Client: This site on a YacL family protein from Bacterioplanoides mixes acidic side chains with hydrophobic loop residues and a stretch of small strand residues. How can a 65-residue minibinder suit both the charged and the greasy parts?

The target: MEYQFYQGARGPVAELSMEQAAIGRWLSDEIGADTDRVNGLLHNIAEIRDGIFLELDVDGKEFRLTLNKDEVEIKANSLVNNLDADSAEQMDAEGLSFYDSEEVAGCGLDDFEALLIAWLEYCS

The starting binder: SSEERERRRELRREAMIRIIEEFRENGLDDFEEFKRVAREIAREYGVFLPRSILKSLFEWLKRRQ

Backbone model:
């Protein structure tokens, strides 16, 4: 997973690849330089790996974060509401290939942990 | 750019075609096994398919058996 960090006009920015744009938007806009939240998430990841609990769901302002021992998904709140039963029944395989990576993205848990550690170091 | 976005969507489409063919040949009834195989295929195209997208694809395929 590739990423770059830089200082934007309104604080630090995480720029990820186009396929993981939602992760970059979440990290930049919802976490920002809040190192306490980053450390909290790193602690939760350790707890999941130790088997203390299986899954974490975090509702944010724009996105929902879901993570478990295998992977992370970040999905826009507008997409969560629109993907209820009716939308899922109407979507075919071709339509599923046109999802917007600014609205939903995922990565492995190891990649996400590495991203958070790097972000913590950048913001400290 | 819009050209790079279009190229990424085409790669997803090609990966999904391969994933559908694999499901039809092997009848993957377990979602976690389907997800693992699908991600191995998608890796060849340089894409990571989110869990919720794979879940929707799996459910769609199960209905069309």
């Amino acid at each position: 997973m590739e990423y770059q960090f830089y200082q934007g006009a309104r604080g630090p920015v995480a720029e990820l690849s186009m396929e993981q744009a939602a992760i970059g938007r979440w990290l930049s806009d919802e976490i920002g330089a809040d190192t306490d939240r980053v450390n909290g998430l790193l602690h939760n990841i350790a707890e999941i790996r130790d088997g203390i609990f299986l899954e974490l769901d975090v509702d944010g302002k724009e996105f929902r974060l879901t993570l478990n021992k295998d992977e992370v998904e970040i999905k826009a709140n507008s997409l969560v509401n629109n993907l209820d039963a009716d939308s899922a029944e109407q979507m075919d395989a071709e339509g599923l290939s046109f999802y917007d990576s600014e609205e939903v993205a995922g990565c492995g848990l190891d990649d996400f942990e590495a991203l958070l550690i790097a972000w913590l170091e950048y913001c400290s | 750019s819009s050209e790079e976005r279009e190229r990424r969507r085409e790669l997803r489409r090609e990966a999904m075609i391969r994933i559908i063919e694999e499901f039809r040949e092997n009848g993957l009834d377990d979602f976690e096994e389907f997800k693992r195989v699908a991600r191995e295929i998608a890796r060849e195209y340089g894409v990571f398919l989110p869990r919720s997208i794979l879940k929707s694809l799996f459910e769609w395929l199960k209905r069309r058996q």

Consultant: Every structure and binding effect here comes from a prediction model, not a bench experiment. Initially, binder helix 1 lies against the target's M18, E19 and L96–Y99 loop, and helix 2 faces its E71. The following loop and helix 3 cover target strands and reach its L96. Each mutant is built on, and compared with, the best design so far, called the reference.

Client: What happens with R9→T, I20→V and R39→Y?

Consultant: That mutant scores below the reference. T9 loses the arginine's packing on target F98, and V20 remains marginal. Y39 still meets target E71, but a hydrogen bond and packing replace the salt bridge. Either loss could matter.

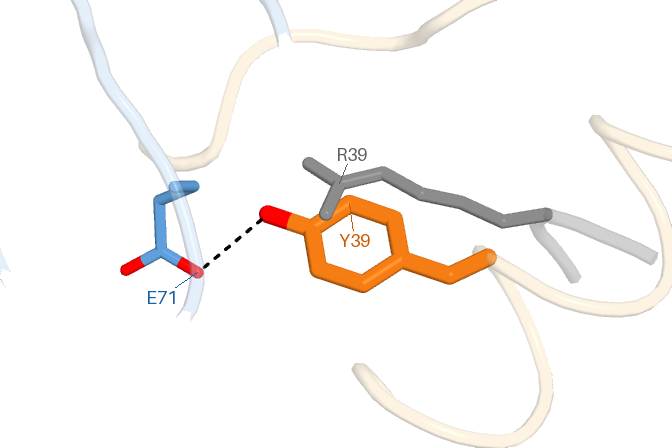
R39→Y beside target E71, with the old side chain gray, the new one orange and target residues blue. Only one of the repeated predictions is pictured each time, with dashes for its possible hydrogen bonds; the text goes by what most predictions agree on, which may be fewer bonds.

Client: And S1→A, R9→L and F48→M?

Consultant: Computed binding goes down. Position 1 contributes little contact either way, L9 moves from target F98 to M18, and M48 lies on target G106 and C107 as the phenylalanine does. A flexible chain may cover that strand less well than a ring, but that edit is not isolated.

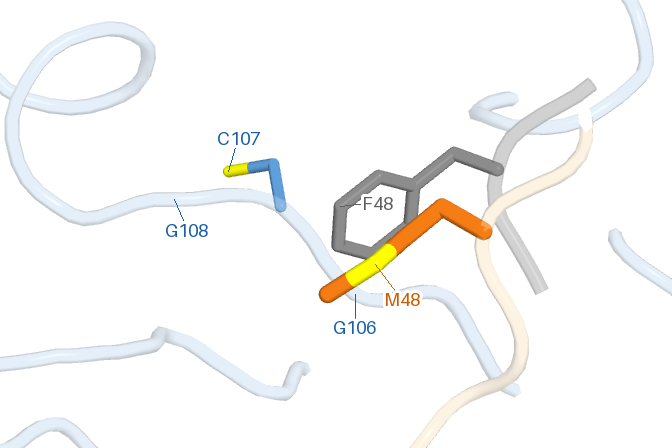
F48→M with target G106, C107 and G108.

Client: What about R12→Q alone?

Consultant: It is predicted to bind more weakly. From helix 1, R12 forms a salt bridge with target E19 and hydrogen bonds to the backbone of target S97 and Y99. Shorter, neutral glutamine holds only Y99, and neighboring helix 1 contacts slip too.

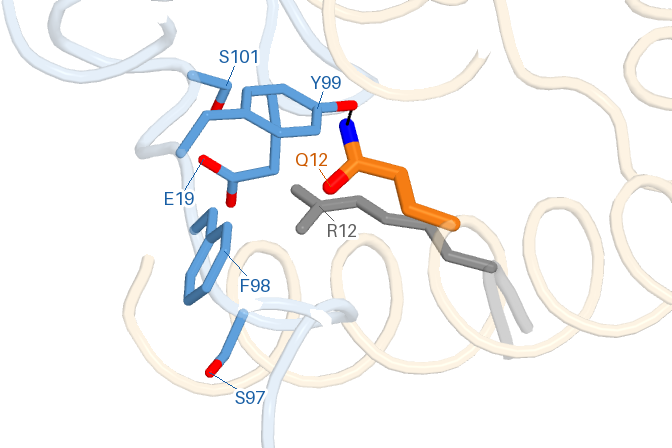
R12→Q with target E19, S97 and Y99.

Client: How do I20→T, R51→L and I53→S fare?

Consultant: The mutant is far less likely to bind, by the model. It cannot be placed reliably, so its contacts are unknown. In the reference, helix 3 pairs R51 with target E71 and rests I53 on target Y99, while I20 is peripheral. Removing a charge and a hydrophobic contact together may unseat that helix.

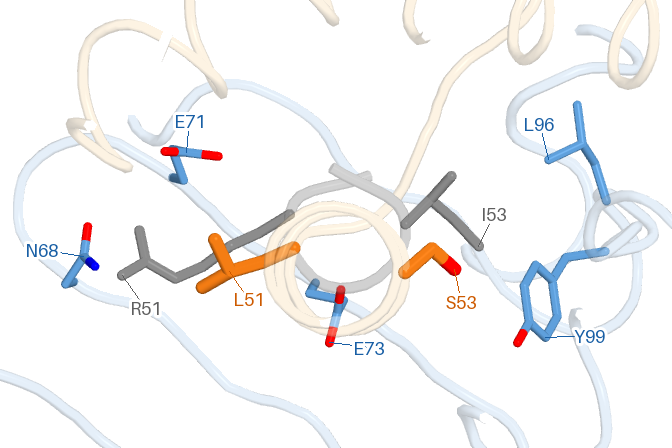
R51→L and I53→S with target E71, E73 and Y99.

Client: What does K35→L do?

Consultant: Computed binding falls sharply. K35, on helix 2, lies along target E71 and forms a salt bridge with it, whereas leucine only grazes it. As this is a single edit, it suggests that the acidic spot needs the lysine's charge and reach.

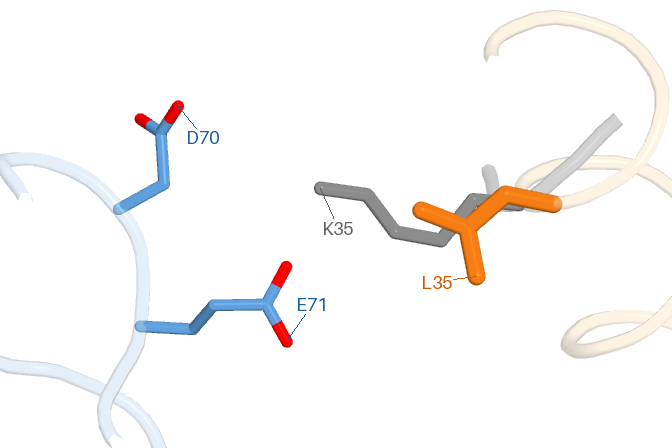
K35→L near target D70 and E71.

Client: And R12→A?

Consultant: It is inferior by the score. Alanine reaches none of the arginine's target partners, E19, S97 and Y99, and binder M16 also loses target S97. The small side chain probably leaves this stretch uncovered.

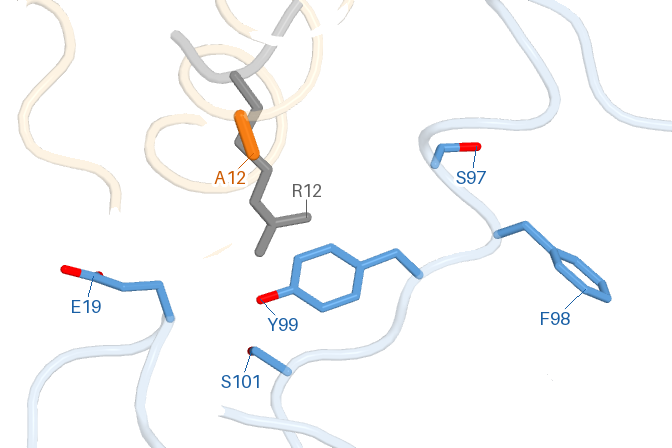
R12→A with target E19, S97 and Y99.

Client: Suppose the edits are E32→I, L57→I and R63→H?

Consultant: This mutant scores below the reference, still the starting design. I32 removes a negative charge near target D70, which ought to help, but I57 gives up the leucine's packing on target A93 and L96. H63 loses only a glancing contact, and binder R51 loses its bridge to target E71. The losses may outweigh any relief from repulsion.

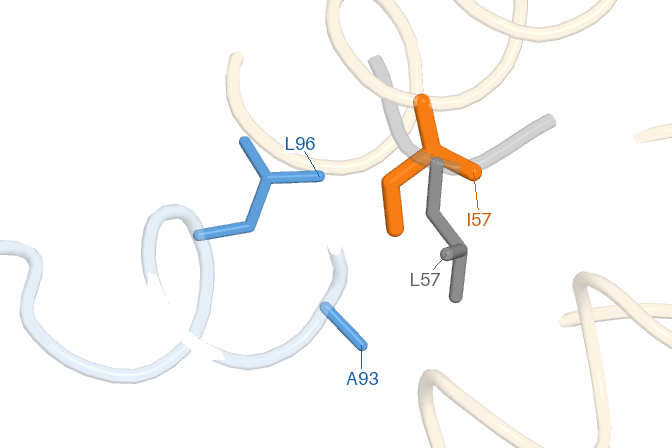
L57→I beside target A93 and L96.

Client: What about F48→W?

Consultant: It is predicted to bind more tightly and becomes the reference. In the binder's loop, tryptophan keeps the packing on target G106 and C107 and adds a backbone hydrogen bond to target E19. Glycine leaves a strand's backbone accessible, which plausibly suits a broad, flat ring. The gain comes even though binder R51 loses its salt bridge to target E71.

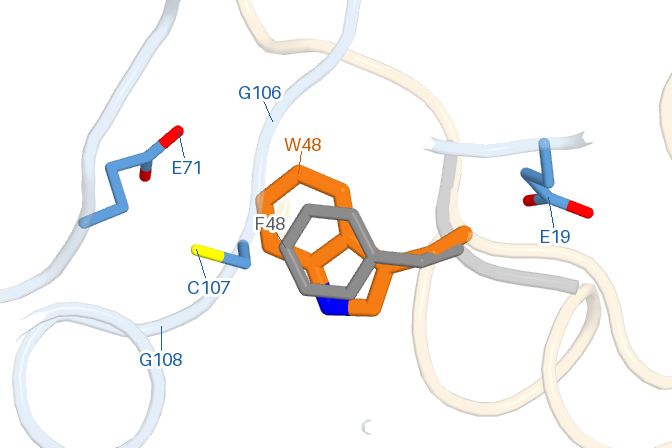
F48→W with target E19, E71 and G106–G108.

Client: With W48 carried forward, what of K35→N, R39→F and W60→N?

Consultant: The mutant scores far below the reference. Both helix 2 salt bridges to target E71 disappear: N35 offers only a hydrogen bond, and F39 makes no lasting contact. N60 leaves target D92 for E89 and the backbone of A88 and M91. Lost charge is a likely cause, echoing K35→L, although binder R51 regains its bridge.

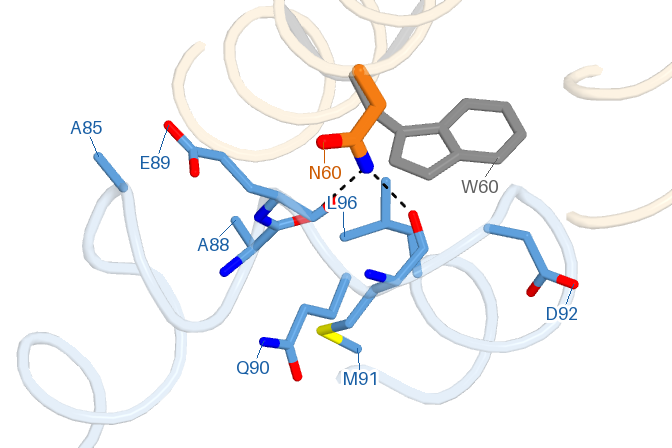
W60→N with target A88, E89, M91 and D92.

Client: And M16→Q, S52→M and R64→L?

Consultant: Binding is less likely, by the model. Q16 trades packing on target L96 for a hydrogen bond to the backbone of S97. M52 keeps its backbone bond to target E73 and adds packing, but loses the hydroxyl's hydrogen bond. L64 drops a faint contact. The whole binder shifts, so blame is hard to assign.

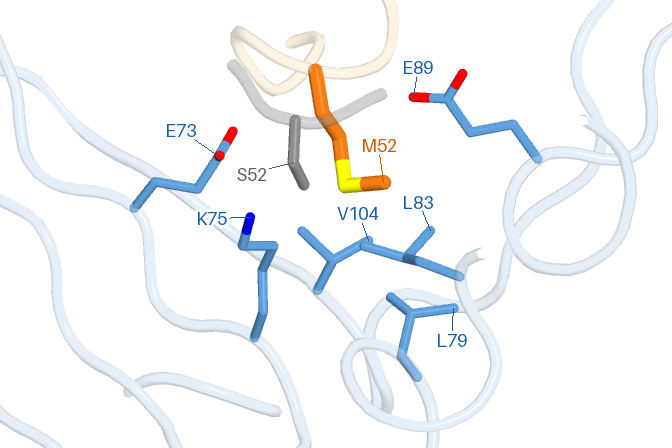
S52→M with target E73, K75, L79 and V104.

Client: What does M16→K do by itself?

Consultant: Computed binding goes down. Lysine hydrogen-bonds to target S97 but abandons L96, which binder L57 also leaves. New salt bridges from binder R5 and R9 to target E102 and D100 do not compensate. Position 16 seems better served by a nonpolar side chain against this loop.

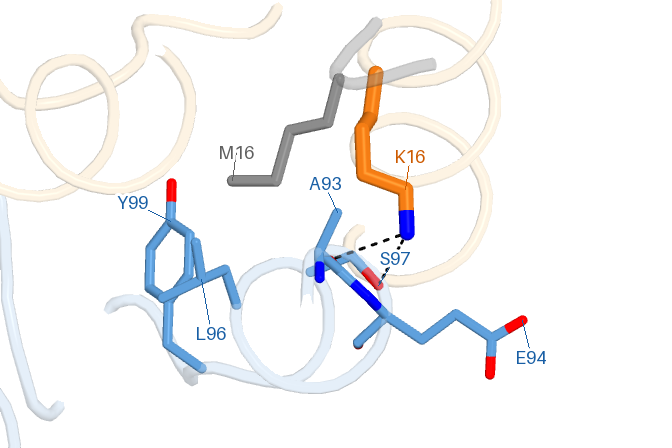
M16→K beside target L96 and S97.

Client: How about R12→M, S56→I and E59→D?

Consultant: This mutant is superior by the score, so all three edits enter the reference. M12 lies against target E19 and Y99, replacing the arginine's hydrogen bonds to the loop backbone. I56 reaches target L83 where serine meets L96, D59 stays marginal, and binder M16 gains target F98. Methionine may supply nonpolar coverage that glutamine and alanine lack, but I56 could equally carry the gain.

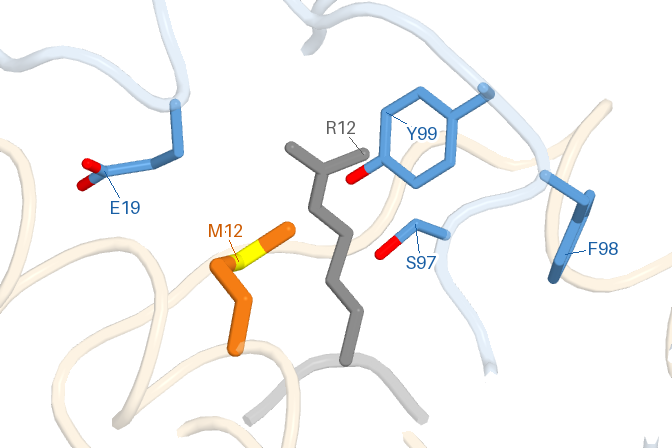
R12→M with target E19, S97, F98 and Y99.

Client: From there, what does D59→L do?

Consultant: It is predicted to bind more weakly. This helix 3 position merely brushes the target, at A85 before and D84 after. Binder W60 leaves target A88, and both it and binder R63 engage target D92. That rearrangement may matter, but position 59's own contacts do not explain the result.

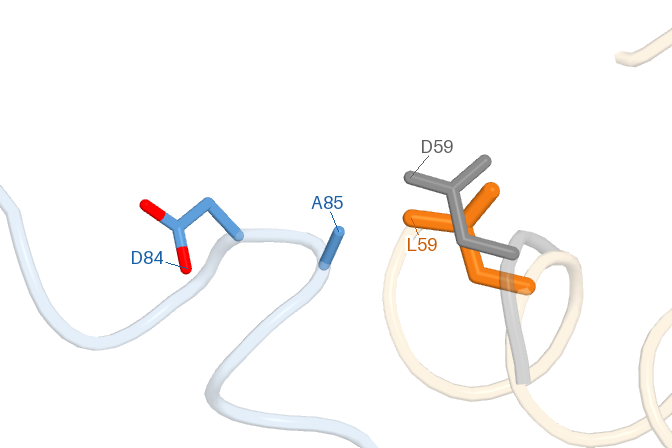
D59→L near target D84 and A85.

Client: And M12→F, M16→T and I53→M?

Consultant: Computed binding drops steeply. F12 keeps the same target partners, and M53 keeps target F98, Y99 and V104 while adding L96. T16 loses target F98 but bonds to the backbone of L96. Such modest changes hardly explain so large a fall; poorer shape fit is one possibility.

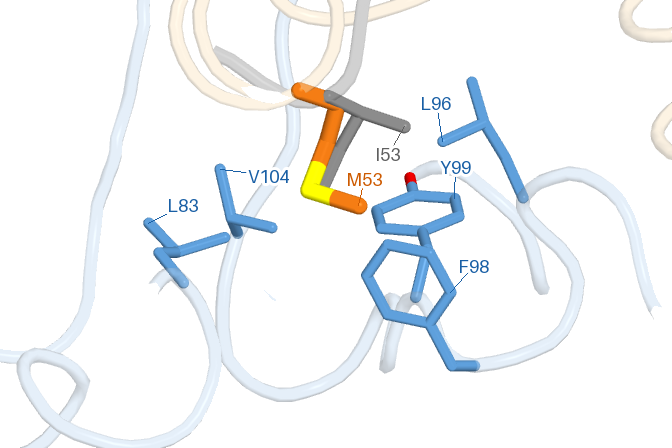
I53→M with target L96, F98, Y99 and V104.

Client: What of K35→L, G46→Y and S52→T?

Consultant: The mutant is inferior by the score. L35 again forfeits the salt bridge to target E71, and Y46, in the loop, finds no stable partner. T52 preserves the serine's hydrogen bonds to target E73 and adds packing on K75. The penalty is milder than for K35→L alone, perhaps because binder R51 regains its bridge to E71, though the reference and accompanying edits also differ.

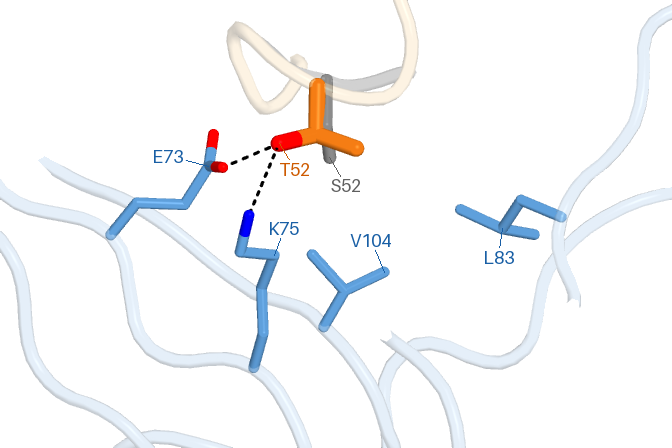
S52→T with target E73 and K75.

Client: And L49→E?

Consultant: It scores far below the reference. The loop leucine only skims target Y99, and glutamate makes no persistent contact, yet binder M16 loses target L96 and F98. Leucine may support the binder's own packing, and a new negative charge may be unwelcome near an acidic target.

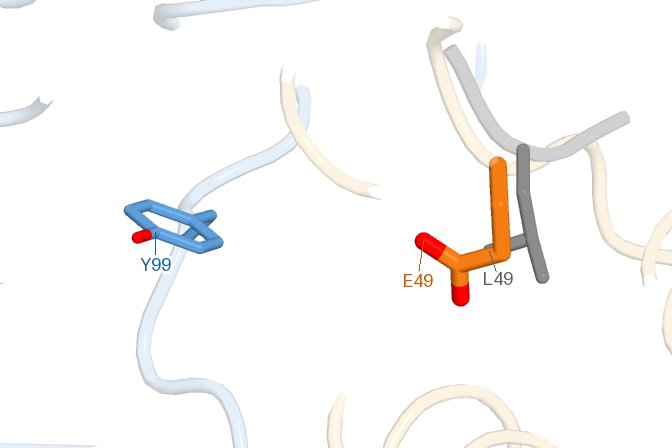
L49→E near target Y99.

Client: Which design comes out best overall?

Consultant: The one carrying F48→W, R12→M, S56→I and E59→D. It scores above the start, and its interface is predicted with confidence.

Its sequence: SSEERERRRELMREAMIRIIEEFRENGLDDFEEFKRVAREIAREYGVWLPRSILKILFDWLKRRQ

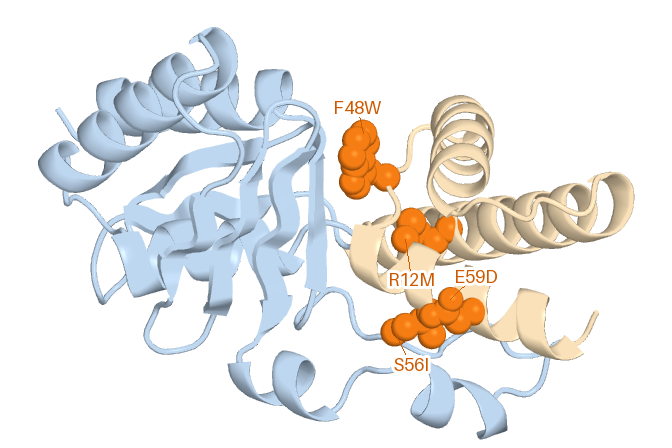
The whole final complex, with the target pale blue, the binder pale orange and side chains that differ from the start as orange spheres.

Client: So what does this target want from a binder?

Consultant: The predictions favor positive side chains facing its acids. Binder K35 and R39 pair with target E71, with the clearest evidence for K35, while binder R8 and R63 pair with target E19 and D86. A small hydroxyl at binder position 52 bonds to target E73.

Elsewhere they favor nonpolar coverage: a broad ring at 48 over target G106–G108, methionine at 16 against target L96 and F98, and binder P50 and I53 on target Y99 and V104. Binder M12 on target Y99 and I56 on target L83 are supported only as a set with D59.

They disfavor removing the charge at binder position 35, alanine or glutamine at 12, lysine at 16, glutamate at 49 and leucine at 59. Positions 49 and 59 show that a residue with little target contact can still matter to predicted binding.